The target is FeS cluster biogenesis domain-containing protein.

Target sequence: MLTLTENATIAVKSLTEQVSTDTGGLRISEAVAPETGYALAIAGAPEPDDTVVESAGARVFVDRAASIALDDRVLDARVSDDGSVGFALAQQR

Starting binder sequence: SELRERIRRLLEEAREELRREAERDPLYREALRAFEREFDWALEKAVEYGGDYRYEFVYDEDGRLAYLGLVGEDAEGNPVEIILWRLPLERQ

Predicted structure:
């Protein structure tokens, strides 16, 4: 199962509150363009086939295909004072 | 190190492209400010994972810039993605 660092949990909660307090989350899906990684977006609700990873009030919606590939991955993040974010998706150390 | 310097130059190339686009597009100007803030964090994460990277501009369904990504593989060949700036909001 995809895991979130503490920083990623904070970042996801912060970013998704602007769309919905009850159902919003970060969606991760396989990118469409060649040679790109995963696509990340803020979504108001999960899609029917999404895997929902919930950690301390943060919600991550993982496309079914991406969920299989991300089972051993970790999401890390940083949020800066101006609301900018960095996310890192990598193998668990 | 040679890896750190290689990644730094990649990030500097991405920054220069953002600067050129920012002259004509306020969204890129916003992205440039965010990129400058996260530059060192992105460098340190990429160095921590190791490996080879490229930068890519990612666009939303309307064709507007959504974020800048570093995409590559770590030293063991596992996919790595580092995303800077902000994420697109999915439309209803």
């Amino acid at each position: 199962m995809l895991t979130l660092t503490e920083n990623a949990t904070i970042a996801v909660k912060s970013l998704t509150e602007q769309v919905s307090t009850d159902t919003g989350g970060l969606r991760i899906s396989e990118a469409v363009a060649p040679e790109t990684g995963y696509a990340l977006a803020i979504a108001g609700a999960p899609e029917p086939d999404d895997t929902v990873v919930e950690s301390a009030g943060a919600r991550v919606f993982v496309d079914r295909a991406a969920s299989i590939a991300l089972d051993d991955r970790v999401l890390d993040a940083r949020v800066s004072d101006d609301g900018s974010v960095g996310f890192a998706l990598a193998q668990q150390r | 190190s040679e890896l750190r310097e290689r990644i730094r130059r990649l990030l500097e190339e991405a920054r220069e492209e953002l600067r050129r686009e920012a002259e004509r597009d306020p969204l890129y100007r916003e992205a440039l400010r965010a990129f400058e803030r996260e530059f060192d964090w992105a460098l340190e994460k990429a160095v921590e994972y190791g490996g080879d990277y490229r930068y890519e501009f990612v666009y939303d369904e309307d064709g507007r810039l959504a974020y800048l990504g570093l995409v590559g593989e770590d030293a063991e060949g596992n996919p790595v993605e580092i995303i800077l700036w902000r994420l697109p909001l999915e439309r209803q």

None of these binders was made or tested, so every structure and binding outcome here is a computed prediction.

The first step introduces I83V into the binder, and the predicted result is weaker binding. I83, on the binder's third strand, makes a backbone hydrogen bond with target F87 and rests its side chain on target L40. Valine keeps the bond and leans on F87, but no longer reaches L40. It may simply be too small for this hydrophobic spot. The starting design remains the running best.

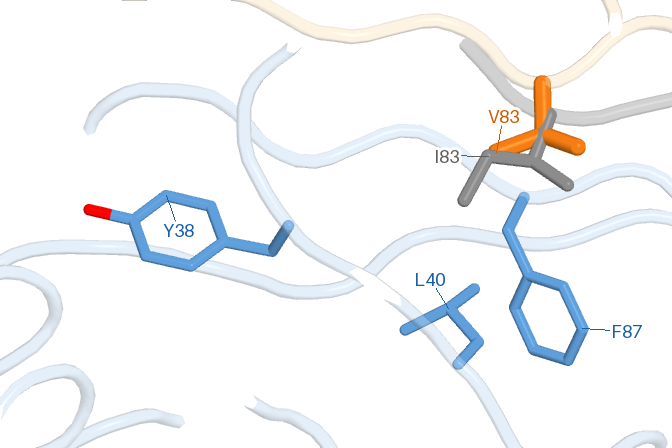
I83V beside target Y38, L40 and F87, with the old side chain in gray, the new one in orange and target residues in blue. These views use one predicted model apiece and draw its polar contacts as dashes; the discussion ignores those that don't recur across predictions.

The variant with W41L and E56H is predicted to fall far short of the running best. W41, on the binder's second helix, lies across target A77, R78, G86 and F87, while binder E56 touches target T36. The variant cannot be placed reliably on the target, so its contacts are unknown. Losing the broad tryptophan ring is a plausible cause, though the two mutations cannot be separated.

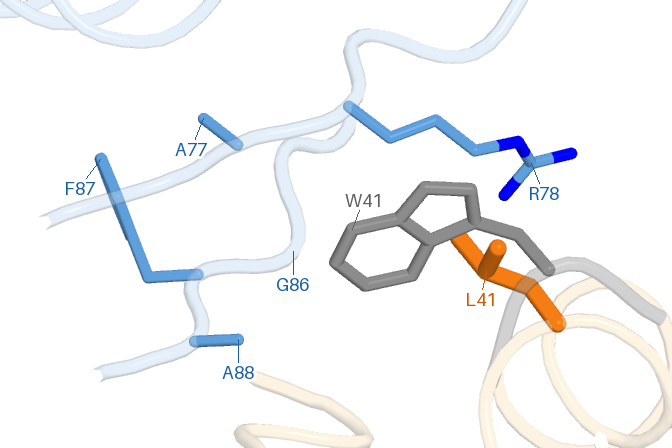
W41L with target A77, R78, G86, F87 and A88.

Carrying R37E and E56A, the binder is expected to bind worse than the running best. Binder R37 lies against target D82, and glutamate puts a like charge there, although it also gains a backbone hydrogen bond to target R78. Alanine at 56 removes a negative charge near target E35 but gives up that position's contact with target T36. Either trade could be the costly one.

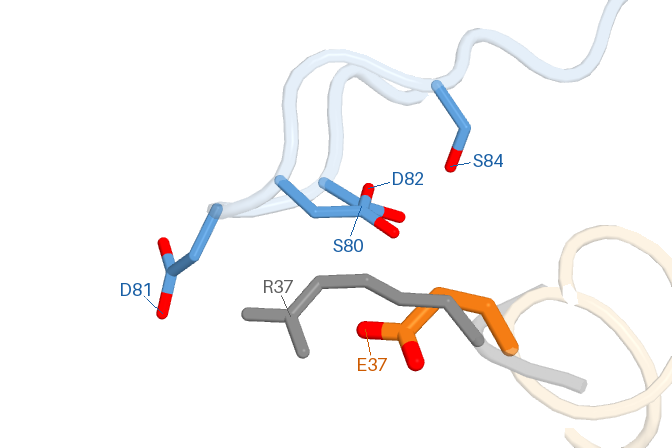
R37E with target S80, D81, D82 and S84.

If L89R is introduced, modelled binding declines. L89 sits in the binder's tail, against target V19 and I42, and arginine finds no lasting contact in its place. A charged side chain is probably a poor match for these two hydrophobic residues.

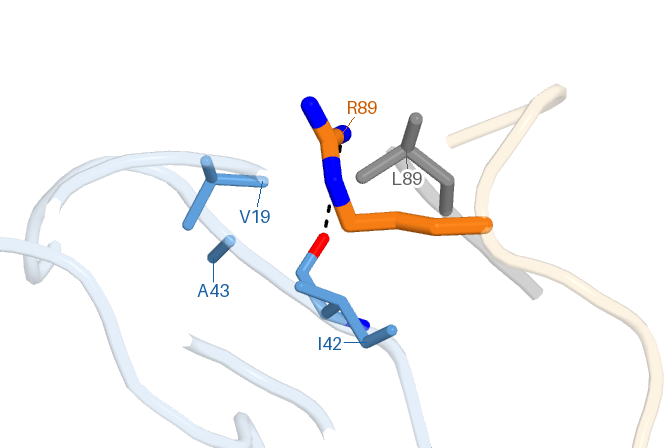
L89R with target V19, I42 and A43.

The E48W variant's predicted binding trails the running best by a wide margin. E48, on the binder's second helix, only grazes target R93. Tryptophan settles against that arginine, but neighbouring binder Y49 loses its contact with target A88. The bulky ring may disturb this end of the helix, and removing a negative charge near an arginine could add to the cost.

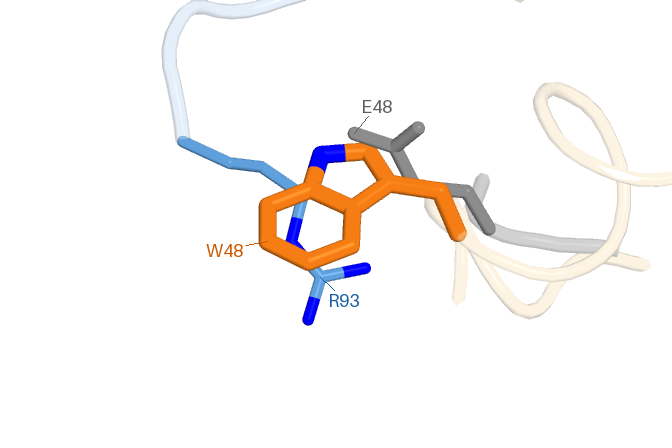
E48W with target R93.

With I83W, the binder is predicted to bind about as well as the running best. Like valine, tryptophan keeps the backbone bond to target F87 and shifts its side-chain contact from target L40 to F87. Leaving L40 therefore cannot be the whole explanation for valine's result. Perhaps the larger ring covers enough surface to compensate. With no clear gain, I83 stays.

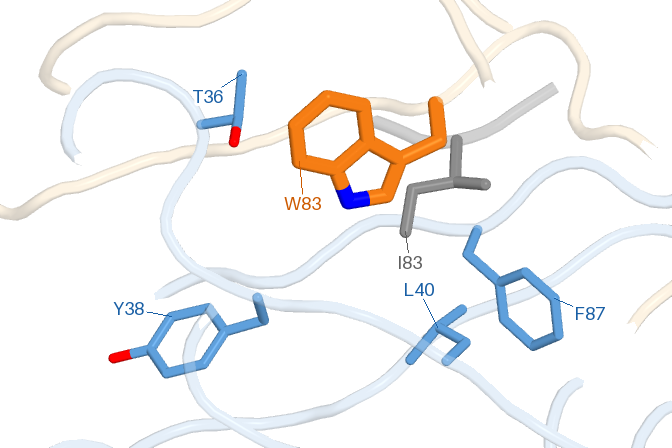
I83W with target T36, Y38, L40 and F87.

Introducing E38Q and I82V together leaves predicted binding essentially unchanged. Binder E38 forms a salt bridge with target R78 and hydrogen bonds with target S80 and S84. Glutamine keeps the S80 bond and touches target G86, while binder position 82 only skims the target with either side chain. The salt bridge appears dispensable, but neither mutation is carried forward.

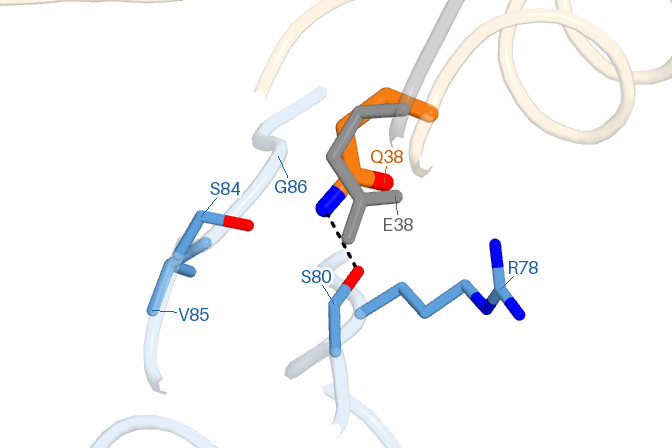
E38Q with target R78, S80, S84, V85 and G86.

In computed binding, the A34H variant underperforms the running best. A34, on the binder's second helix, hardly reaches target S84. Histidine presses against both S84 and V85, while binder Y49 loses target A88 and binder L87 loses target I42. Making room for the ring may compromise the fit elsewhere.

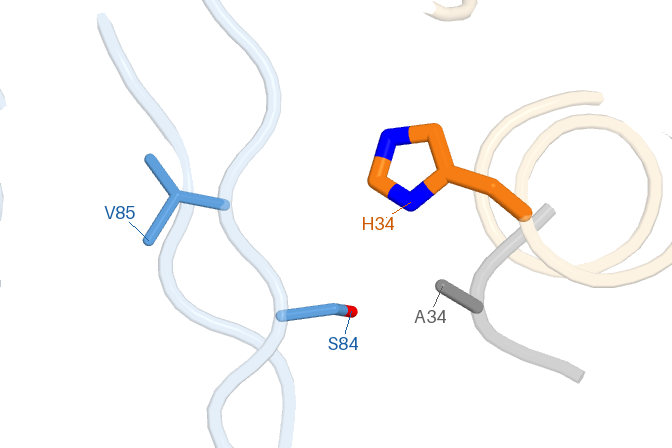
A34H with target S84 and V85.

Carrying L84R, the binder is predicted to bind far worse than the running best. L84, on its third strand, only brushes target V85 and G86, and arginine makes no stable contact. So small a local change does not explain the size of the drop. One possibility is that leucine supports the binder's own fold and helps position the strand.

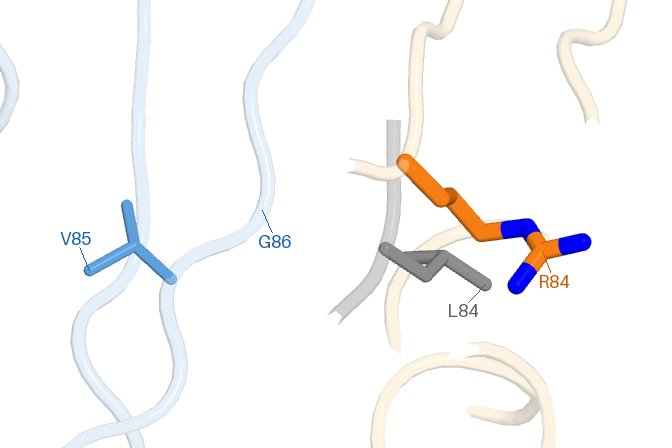
L84R with target V85 and G86.

When V80W and L89F go in together, the prediction is weaker binding. Tryptophan at 80 turns a glancing contact with target A90 into a closer one. Phenylalanine at 89 lies on target L40, leaving the V19 and I42 patch that leucine covers, and binder L87 also loses target I42. The rearranged tail may be responsible, but neither mutation is tried alone.

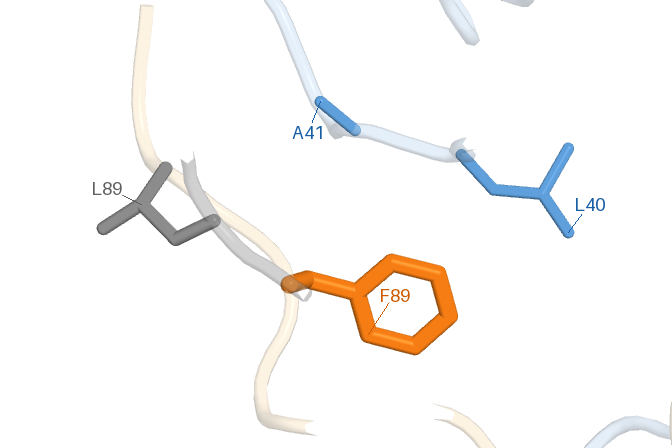
L89F with target L40 and A41, with the old binder superimposed on the new pose.

The L87A variant is predicted to underperform the running best severely. Binder L87, just past the third strand, nestles among target L40, I42 and F87. Alanine holds none of these contacts, and neighbouring binder P88 loses both its contact with target A41 and its backbone bond to target I42. The leucine seems to anchor the tail in a hydrophobic patch that a methyl group cannot reach.

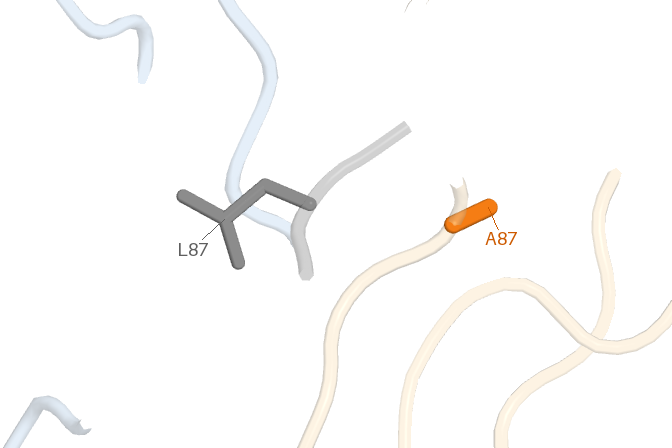
L87A, with the old binder superimposed on the new pose and no target residue near enough to draw.

With E48M and Y49R, the binder is expected to bind much worse than the running best. Binder Y49 covers target A88 and A90, whereas E48 is peripheral. No dependable bound structure emerges for the variant. Replacing an aromatic ring with a charge over two alanines is a likely problem, although E48M may contribute: both changes to that glutamate accompany large losses.

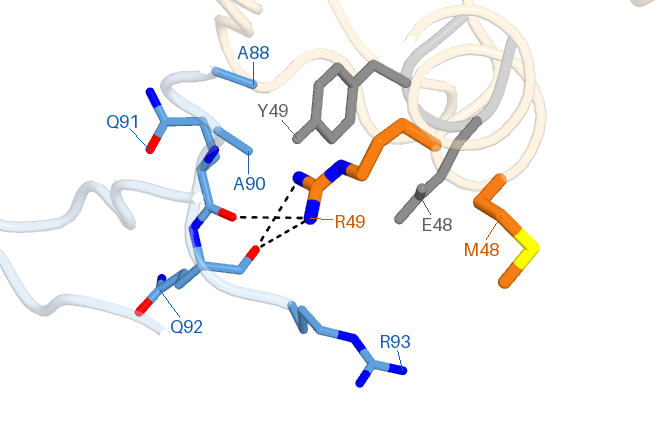
Y49R and E48M with target A88, A90, Q91, Q92 and R93.

If R54H is introduced, predicted binding suffers. R54 reaches from the binder's first strand to lie along target E35 and hydrogen bond to its backbone. Histidine makes no persistent contact, probably because it is shorter and mostly uncharged. The salt bridge between binder E90 and target R27 also disappears.

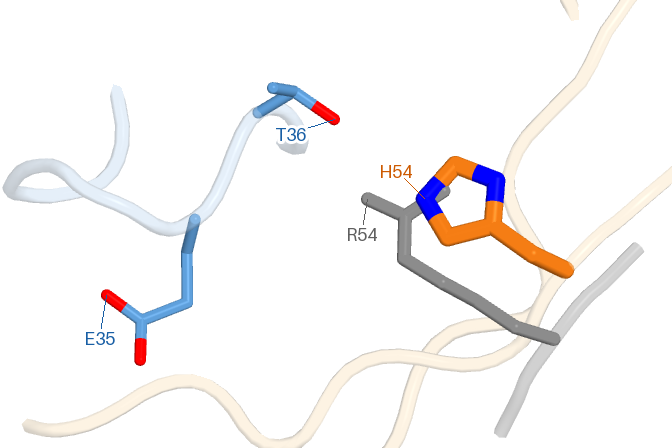
R54H with target E35 and T36.

The E38M variant's predicted binding outperforms the running best. Methionine gives up glutamate's salt bridge and hydrogen bonds and instead lies against target R78, S80, S84 and V85. Nearby, binder W41 picks up target A88. A flexible, nonpolar chain may suit the valine and the hydrocarbon part of the arginine while avoiding the cost of stripping water from a charge. E38M is kept, and this design becomes the running best.

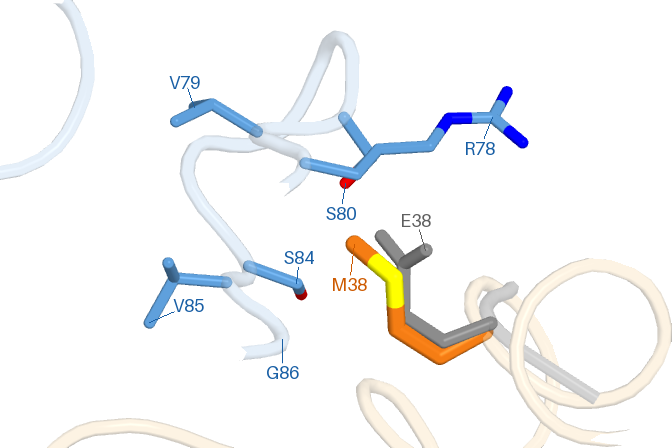
E38M with target R78, V79, S80, S84, V85 and G86.

Carrying M38W, the binder is modelled to bind worse than the new running best. Tryptophan adds target V79 and G86 to this position's contacts and drops S84, but the whole binder shifts. Binder Y49 loses its packing against target A88, as does binder E81 against target Y38 and binder L87 against target L40. The ring seems too bulky to fit without moving the rest of the interface.

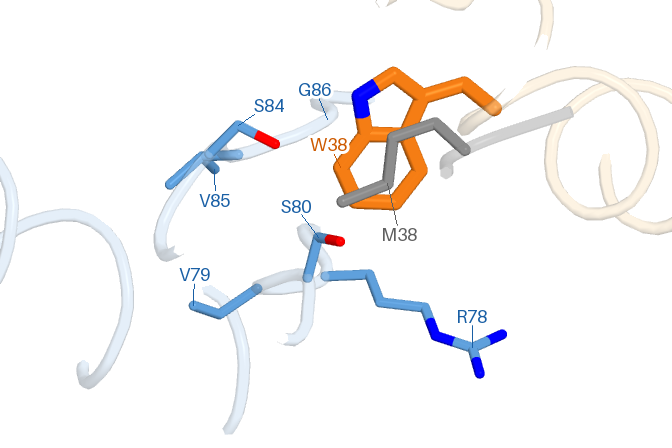
M38W with target R78, V79, S80, S84, V85 and G86.

Introducing M38N with E90R impairs predicted binding. The short, polar asparagine only grazes the surface that methionine covers. In the binder's tail, arginine at 90 keeps the backbone bond to target I42 but loses glutamate's salt bridge with target R27 and its contacts with target A41 and A43. Both sites give something up, so the blame cannot be assigned to one.

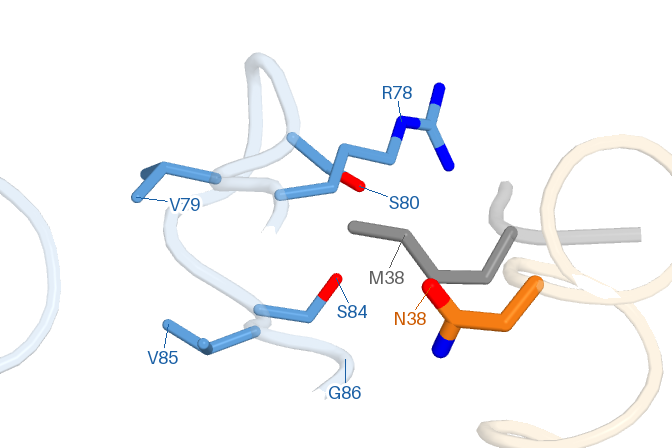
M38N with target R78, V79, S80, S84, V85 and G86.

The variant with R37E and W85A is predicted to outperform the running best by a large margin. In the running best, binder W85 makes only slight contact with target V85, whereas alanine forms a backbone hydrogen bond to it. Glutamate at 37 surrenders arginine's salt bridges with target D81 and D82 and sits against S80, D82 and S84, despite the like charge. Farther away, binder V58 meets target P34 and binder Y59 forms a backbone bond with target A33, though binder P88 loses its bond to target I42.

Removing the bulky tryptophan may let the chains settle together differently. Still, R37E has otherwise appeared only with E56A, in a variant that fared worse, and W85A has not been tried alone, so the credit belongs to the pair. Both join E38M in the running best.

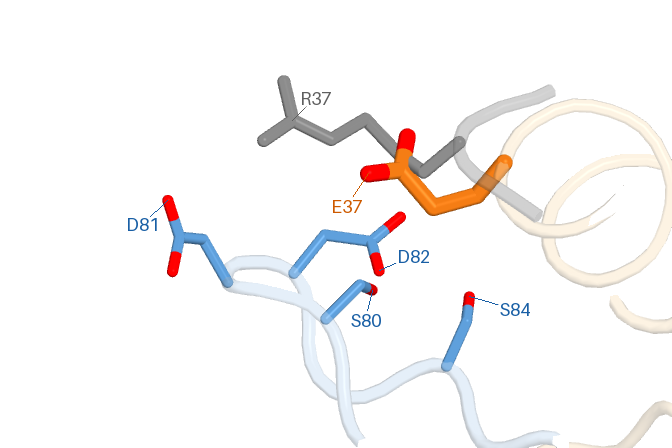
R37E with target S80, D81, D82 and S84.

With Y59A and L84P, the binder is predicted to bind far worse than the running best. Alanine at 59 loses tyrosine's packing against target A33 but keeps the backbone bond and adds one to target V32. Proline at 84, like leucine, scarcely touches the target. Proline fits poorly in a strand, and a structural role for L84 would agree with the L84R result, although Y59A may share the blame.

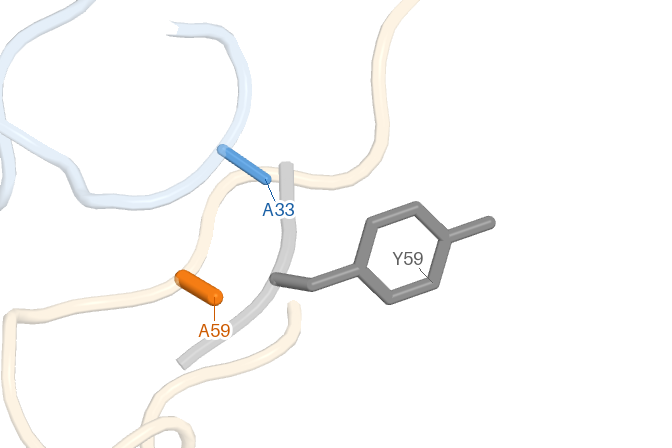
Y59A with target A33.

If E61D is introduced, predicted binding stays about the same. E61, in a binder loop, rests against target V32, and the shorter aspartate keeps the charge but only just reaches it. That contact appears to matter little, and the mutation is not kept.

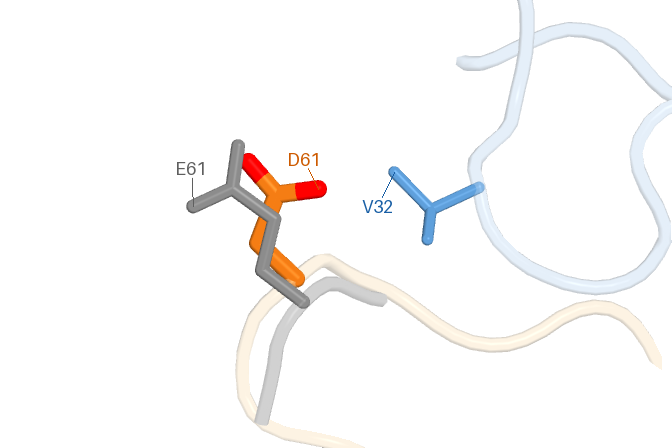
E61D with target V32.

The best design overall carries R37E, E38M and W85A, and it is predicted to bind far better than the starting design.

Final binder sequence: SELRERIRRLLEEAREELRREAERDPLYREALRAFEEMFDWALEKAVEYGGDYRYEFVYDEDGRLAYLGLVGEDAEGNPVEIILARLPLERQ

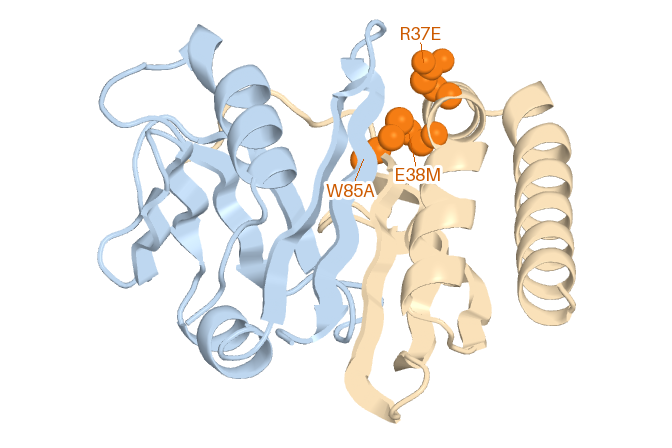
The final complex, with the target in pale blue, the binder in pale orange and the side chains that differ from the start as orange spheres.

Against this target, the predictions favor a binder that pairs with its backbone and covers the hydrophobic surface alongside. Binder E81, I83 and A85 form backbone bonds with target L89, F87 and V85, respectively, and binder Y59 does the same with target A33. Binder position 83 does best with a hydrophobic side chain larger than valine, and position 87 with one long enough to reach target L40, I42 and F87, as leucine does.

On the binder's second helix, the predictions favor methionine at 38 over glutamate or bulky tryptophan. Aromatic rings at 41 and 49 look worth keeping, although that evidence comes from paired mutations. Likewise, glutamate at 37 and a small alanine at 85 are supported only in combination.

The predictions argue against adding bulk at binder positions 34 and 48, putting arginine or proline at 84, and trimming L87. In the starting design they also prefer a long arginine at 54 and a nonpolar leucine at 89. Larger side chains that gain a local contact repeatedly come with losses elsewhere, so the favored residue is one that fills its own site while leaving the rest of the interface well seated.